Mutations in a nanobody designed against a Planctomycetaceae carrier domain-containing protein

The binder covered a largely helical face of its target, a carrier domain-containing protein from Planctomycetaceae. This surface combined a patch of hydrophobic side chains with aspartates and glutamates in the helices and adjoining loops. All structures and changes in binding described here were predicted by computation, and none was measured.

Target sequence: MQKTEFLELLDELFDLQPGTVQATDDIQKIPGWGSLSFVGLIALIDEEYGVEISPTQILGSGQVNELITQIQTALTARQAA

Starting nanobody: QVQLVESGGGLVQAGDSLTLSCAASGRTSSISALGWFRQHPGKEREFVASITSRRGSTYYADSVKGRFTISRDDVKNMVYLQMNSLKPEDTAVYYCAAVTIRRVGSRRLFSFYWGQGTQVTVSS

Backbone model:
């Protein structure tokens, strides 16, 4: 999983110009964050990476880089299983 | 381009079961996830459950886990919420929601849709 690729996917989810979302951004403060973009994020992670990240994990991540770490951890665990 | 219509709400007693249905129509092939939210009186909408289209993965709020089950019927373009062991605190307007993802050139276009809602009332 490439960090910059995930940031670009978030730009698309939130309908932002390429390069807008940064790893240090607070997910819940990104313009366009809300109930529906939350479900969109779940769908995006599932569709692109084939891993399940719980609603609690997403809301508890804070910064984007913490969510990236959780996705990377889940990918590693799936490969080990 | 996607229309969502909920049904199945009503008045039930604590401990009862109820099934909500959501009929999706229009450009349904681009739906990437479907879900349920609920709105308690005077509160903001809160997430209840979702199901992804490609993998069929299900996600639940902690408050409903073990009691509610989300499922879908791809032939009928329906999504369901089976609600068991209902409690008075489950009283809310329940909304179906959808996320579509389409490619437009080299980018993805995300679109979001709500239904009009269906009332569920659980009396003690």
């Amino acid at each position: 999983m490439q960090k910059t690729e995930f940031l670009e996917l978030l730009d698309e989810l939130f309908d932002l110009q390429p390069g807008t979302v940064q790893a240090t951004d607070d997910i819940q403060k990104i313009p366009g964050w809300g109930s529906l973009s939350f479900v969109g994020l779940i769908a995006l992670i599932d569709e692109e990476y084939g891993v399940e990240i719980s609603p609690t994990q997403i809301l508890g991540s804070g910064q984007v880089n913490e969510l990236i770490t959780q996705i990377q951890t889940a990918l590693t665990a799936r490969q080990a299983a | 381009q996607v229309q969502l219509v909920e049904s199945g709400g009503g008045l039930v007693q604590a401990g009862d079961s109820l099934t909500l249905s959501c009929a999706a129509s229009g450009r349904t092939s681009s739906i990437s996830a479907l879900g349920w939210f609920r709105q308690h009186p005077g509160k903001e909408r809160e997430f209840v459950a979702s199901i992804t289209s490609r993998r069929g993965s299900t996600y639940y709020a902690d408050s409903v886990k073990g009691r509610f089950t989300i499922s879908r019927d791809d032939v009928k373009n329906m999504v369901y919420l089976q609600m068991n062991s209902l409690k008075p605190e489950d009283t809310a307007v329940y909304y179906c929601a959808a996320v579509t993802i389409r490619r437009v050139g080299s980018r993805r276009l995300f679109s979001f849709y709500w239904g009009q809602g269906t009332q569920v009332t659980v009396s003690s």

Residues were numbered sequentially along each chain, without an antibody numbering scheme. In the starting model, the binder's CDR2 lay against target D46 and E52, its framework aromatics covered S35, L36, F38 and V39, and its CDR3 reached E12 and L13. Each round altered the parent sequence, meaning the best design up to that point. Below, mutated residues belong to the binder and their contact partners to the target.

Round 1 tested S106L in CDR3, where the serine only grazed E12. Binding was evaluated for this mutation, which was predicted neither to help nor to hurt. Leucine was just as peripheral, apparently finding no surface to bury, and was not kept.

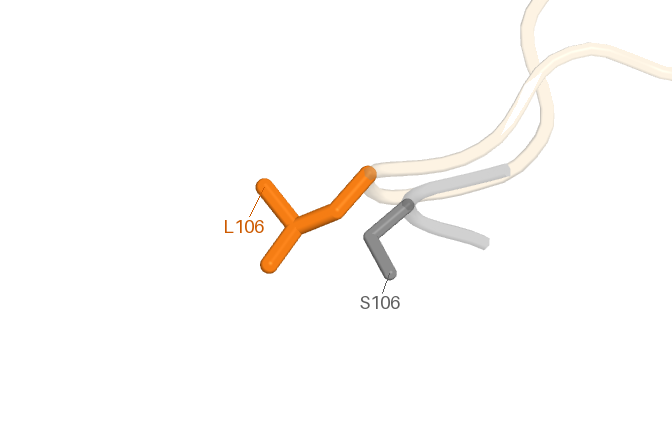
Close-up of S106L, with the old side chain gray and the new one orange; target residues, blue in these close-ups, are too distant to be drawn here. These views use one predicted model apiece and draw its polar contacts as dashes; a bond that most other predictions lack is treated as absent in the text.

Round 2 combined Y59M in CDR2 with S106G. The tyrosine had rested on I42, E52 and P55, and the serine at the edge of E12. Together the mutations strengthened the predicted interaction, and the variant became the parent sequence. Flexible methionine retained the tyrosine's partners and added I53, while glycine stayed peripheral, possibly easing the loop's conformation. Neither could be credited separately.

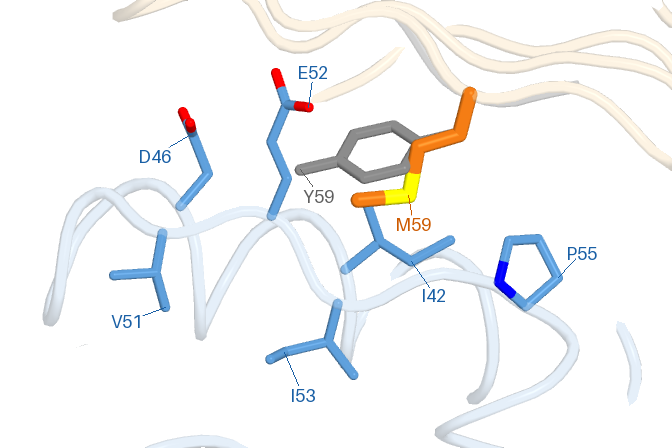
Y59M near target I42, E52, I53 and P55.

Round 3 introduced S50M in CDR2, where the serine scarcely reached I42. Predicted binding strength seemed level with that of the parent sequence, which was retained. Methionine packed against V39 and I42, but binder M59 lost I53 and binder A33 lost A43, perhaps cancelling the gain.

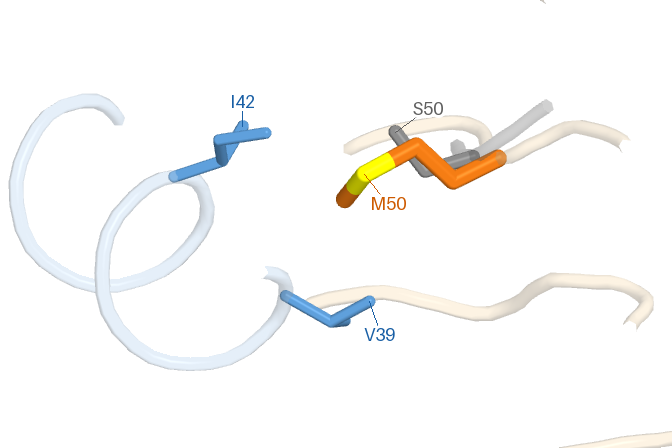
S50M near target V39 and I42.

Round 4 tested T52H in CDR2. The threonine had packed against D46 and hydrogen-bonded to it. The mutation hurt computed binding and was discarded. Histidine lay on A43 and no longer engaged D46, suggesting that a ring could not take the place of the compact hydroxyl side chain.

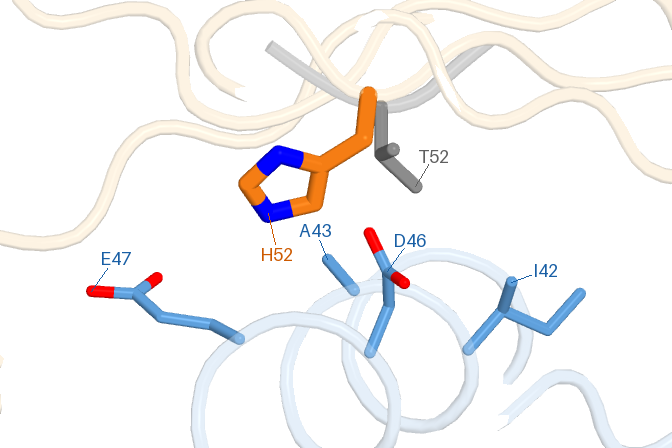
T52H near target A43, D46 and E47.

Round 5 made F110P in CDR3, replacing a ring that covered E12, L13 and L44. This weakened the modelled interaction and was not adopted. Proline reached only L13. It probably left hydrophobic surface uncovered, and its rigid backbone may also have strained the loop.

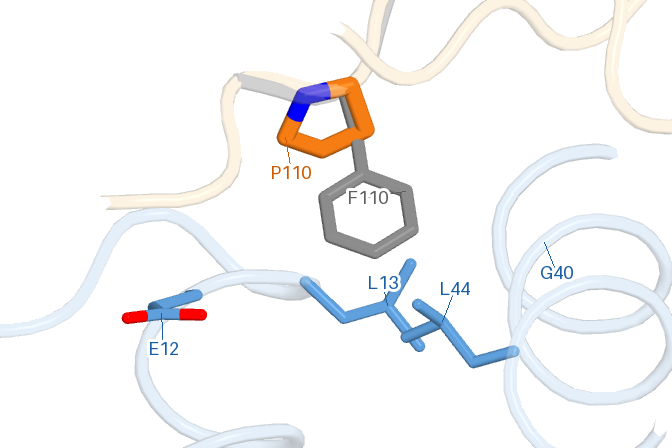
F110P near target E12, L13 and L44.

Round 6 returned to the threonine that bonded to D46, with T52R. Predicted binding was far weaker than for the parent sequence, which stayed in place. Arginine formed salt bridges with D46 and E52, but binder R55 lost its packing and backbone hydrogen bond to D46, despite gaining a salt bridge. Complementary charge apparently could not compensate for added bulk.

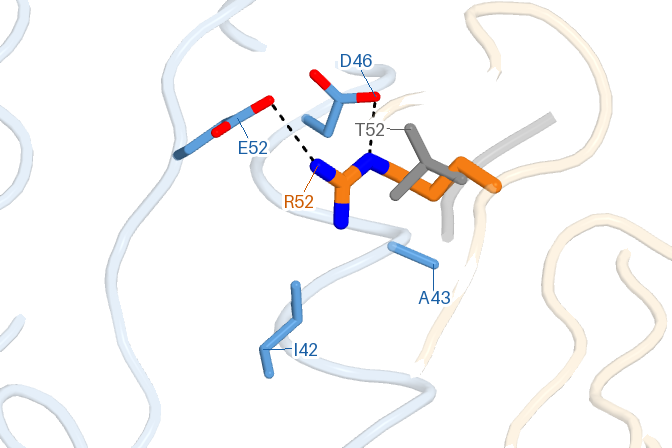
T52R near target A43, D46 and E52.

Round 7 tested S32Y in CDR1, where the serine hydrogen-bonded to E47. The mutation helped predicted binding and entered the parent sequence. Tyrosine gave up that bond but spread across A43, L44 and E47, and binder R54 gained a salt bridge to E47. Covering this partly hydrophobic stretch of helix was probably worth more than an exposed hydrogen bond.

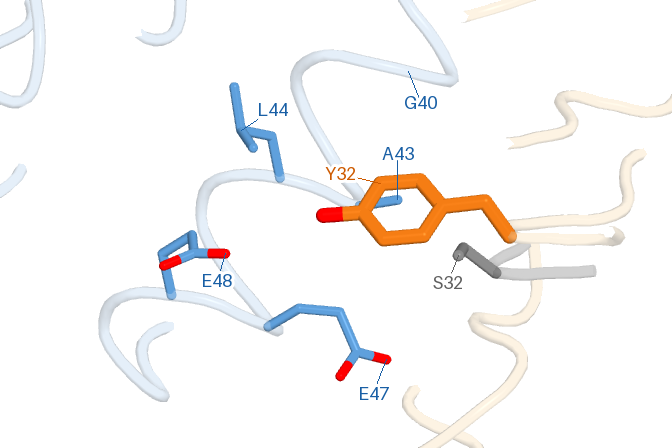
S32Y near target A43, L44 and E47.

Round 8 made F112L in CDR3, where the phenylalanine lay on L36 and S37. The change weakened the computed interaction and was dropped. Leucine contacted S35 and L36 instead, while binder W114 lost L36 and binder V99 traded G40 for L36. A broad, flat ring seemed to support the surrounding packing better than a smaller branched chain.

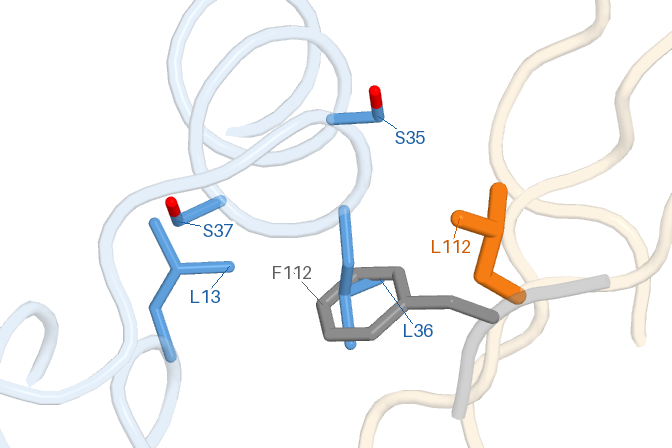
F112L near target S35, L36 and S37.

Round 9 applied the reversion M59Y. The methionine then touched I42, E52, I53, S54 and P55. Predicted binding strength was higher than for the parent sequence, and tyrosine was carried forward. It packed on I42, D46, E52 and P55 and hydrogen-bonded to D46, while binder T52 moved its own bond from D46 to E47. The hydroxyl-bearing ring probably suited this mixed hydrophobic and acidic site. This hinted that S106G had driven the gain in round 2, although S32Y had since changed the background.

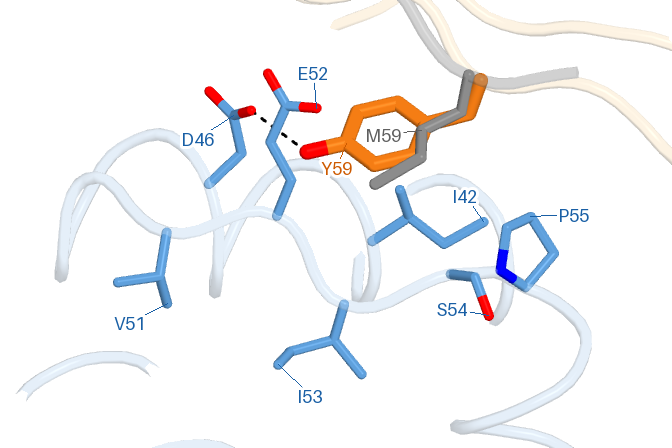
M59Y near target I42, D46, E52 and P55.

Round 10 paired Y32S with F112Y. The tyrosine had covered A43, L44 and E47, and the phenylalanine L36 and S37. The pair hurt modelled binding severely and was rejected. Serine offered only its hydrogen bond to E47, whereas Y112 kept the phenylalanine's partners. Lost packing at position 32 was the likelier cause, though the effects were not separated.

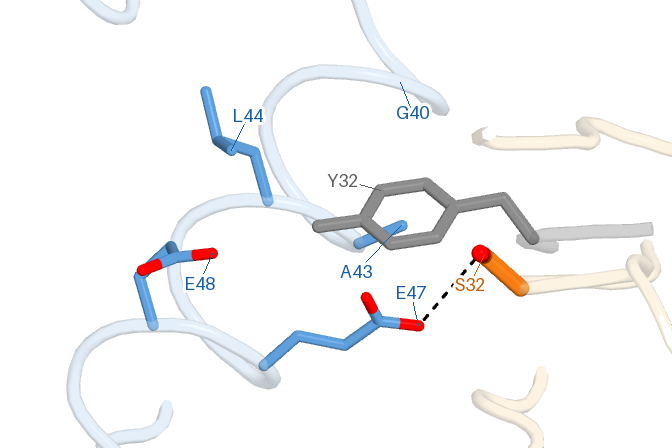
Y32S near target A43, L44 and E47.

Round 11 tested R107H in CDR3. The arginine had packed on E12 and hydrogen-bonded to the backbone of D11 and L16. The mutation left the predicted interaction essentially alone and was not kept. Histidine hydrogen-bonded to E12 instead, suggesting that this site accepted different polar arrangements.

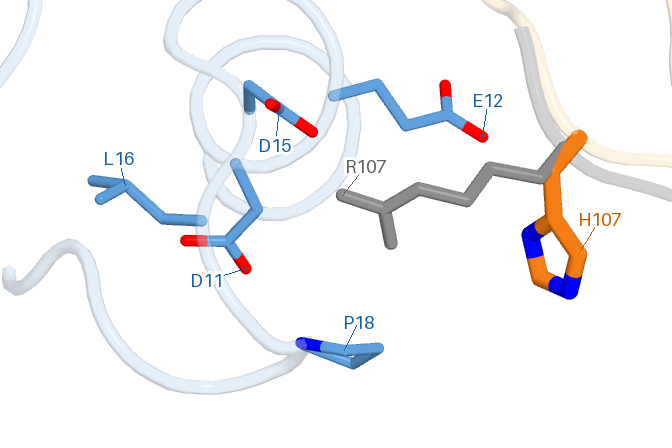
R107H near target D11, E12 and L16.

Round 12 combined A97V and F112Y, both in CDR3. The alanine had only brushed L36, and the phenylalanine lay on L36 and S37. Computed binding seemed level with that of the parent sequence, so neither was adopted. Valine packed on L36 as binder F37 lost that contact, and tyrosine added a hydrogen bond to the L13 backbone. Tyrosine thus appeared tolerable, at least alongside V97, which supported the reading of round 10.

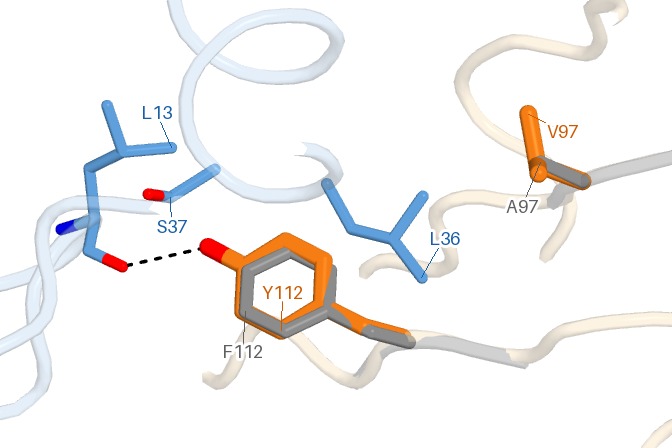
F112Y and A97V near target L13, L36 and S37.

Round 13 made S57W in CDR2, where the serine hydrogen-bonded to D46. The mutation hurt predicted binding and was discarded. Tryptophan lay across D46, G50, V51 and E52 without that bond, and binder T52 shifted from E47 back to D46. The large ring probably disturbed the polar network more than its packing repaid.

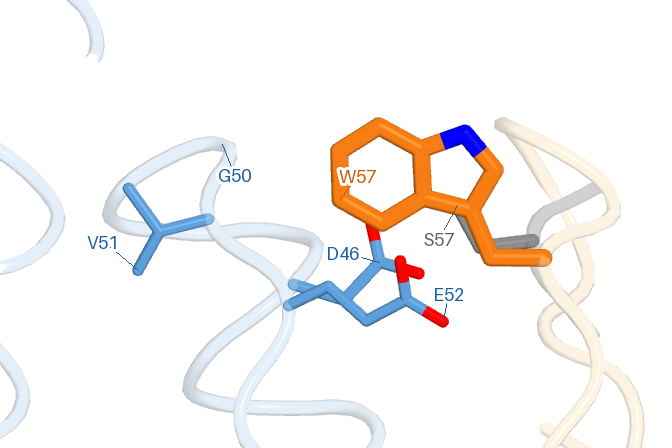
S57W near target D46, G50, V51 and E52.

Round 14 paired R55K in CDR2 with F112W. The arginine had packed on D46, E47 and G50, with a salt bridge to D46 and hydrogen bonds to D46 and E47; the phenylalanine covered L36 and S37. The pair greatly weakened the modelled interaction and was rejected. Lysine kept the salt bridge and hydrogen bond to D46 but lost the rest, while tryptophan added L13. Either the loss of arginine's broad contact or the bulkier ring could have been responsible.

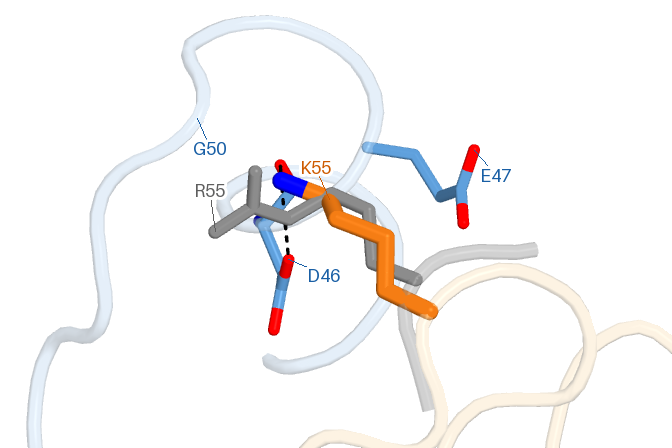
R55K near target D46, E47 and G50.

Round 15 combined T52K with R107Q. The threonine had packed on A43, D46 and E47 and bonded to E47, while the arginine engaged D11, E12 and L16. Predicted binding was far weaker than for the parent sequence, which was retained. The complex could not be modelled reliably, so no contacts explained the result. Earlier losses with larger residues at position 52 cast suspicion on lysine, without clearing R107Q.

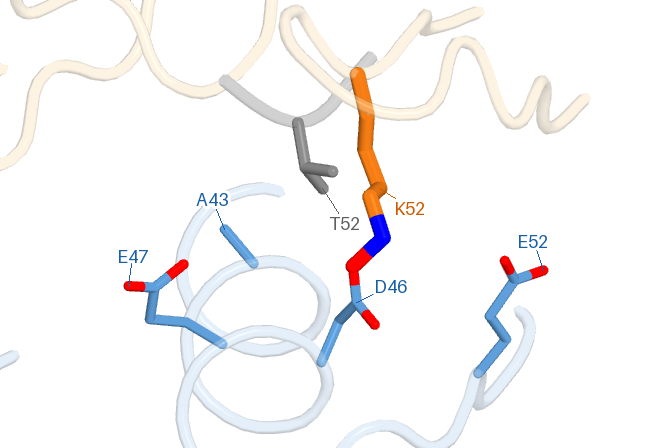
T52K near target A43, D46, E47 and E52.

Round 16 tested A98G in CDR3, where the alanine made only marginal contact with L36. The mutation neither helped nor hurt computed binding and was not kept. Glycine was equally marginal and binder F37 lost L36, so the methyl group seemed to contribute little.

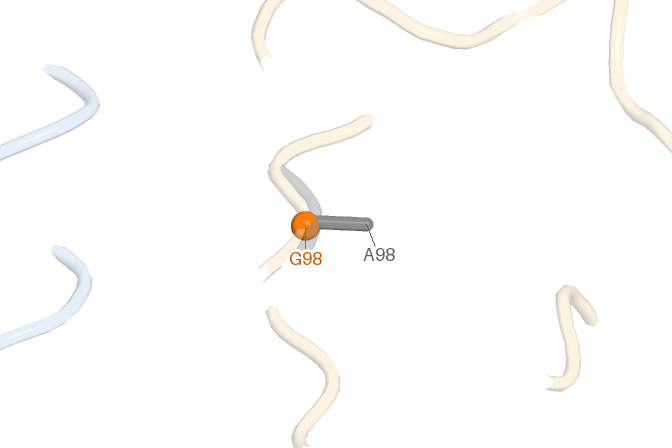
A98G, with no target residue close enough to be drawn.

Round 17 made S57T at the serine that hydrogen-bonded to D46. This left the predicted interaction about the same, and the parent sequence stood. Threonine preserved the bond and added packing on D46 and E52. Alongside S57W, this suggested that a small hydroxyl side chain mattered more than extra contact.

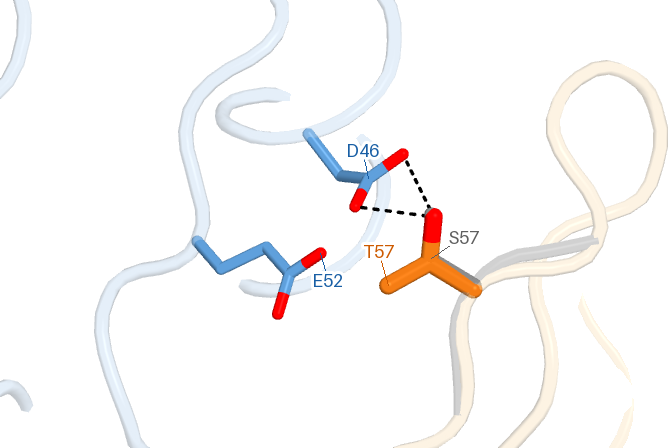
S57T near target D46 and E52.

The best design was the variant from round 9, which differed from the start by S32Y and S106G. It had a confidently modelled interface and was predicted to bind far better than the starting nanobody.

Final nanobody: QVQLVESGGGLVQAGDSLTLSCAASGRTSSIYALGWFRQHPGKEREFVASITSRRGSTYYADSVKGRFTISRDDVKNMVYLQMNSLKPEDTAVYYCAAVTIRRVGGRRLFSFYWGQGTQVTVSS

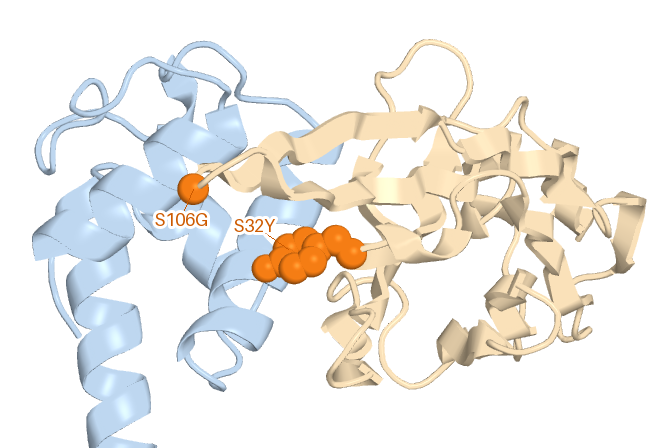
The final complex, with the target pale blue, the binder pale orange and the side chains that differ from the start shown as orange spheres.

Overall, the predictions favored aromatic cover of the target's hydrophobic surface: binder Y32 on A43 and L44, F110 on L13, and F112 on L36 and S37. Binder F37, F47, V99 and W114 completed this cover but were never varied. Around target D46 and E47, the predictions favored compact hydroxyl side chains at binder positions 52 and 57 and tyrosine at 59, with R54 and R55 supplying salt bridges. Binder R108, also never varied, paired with target E12 and E48. Glycine at binder position 106 possibly helped, while changes at 50, 98 and 107 made alone had little effect. The predictions argued against bulky residues at binder positions 52 and 57, even with complementary charge at 52, and against giving up the aromatic rings at 32, 110 and 112.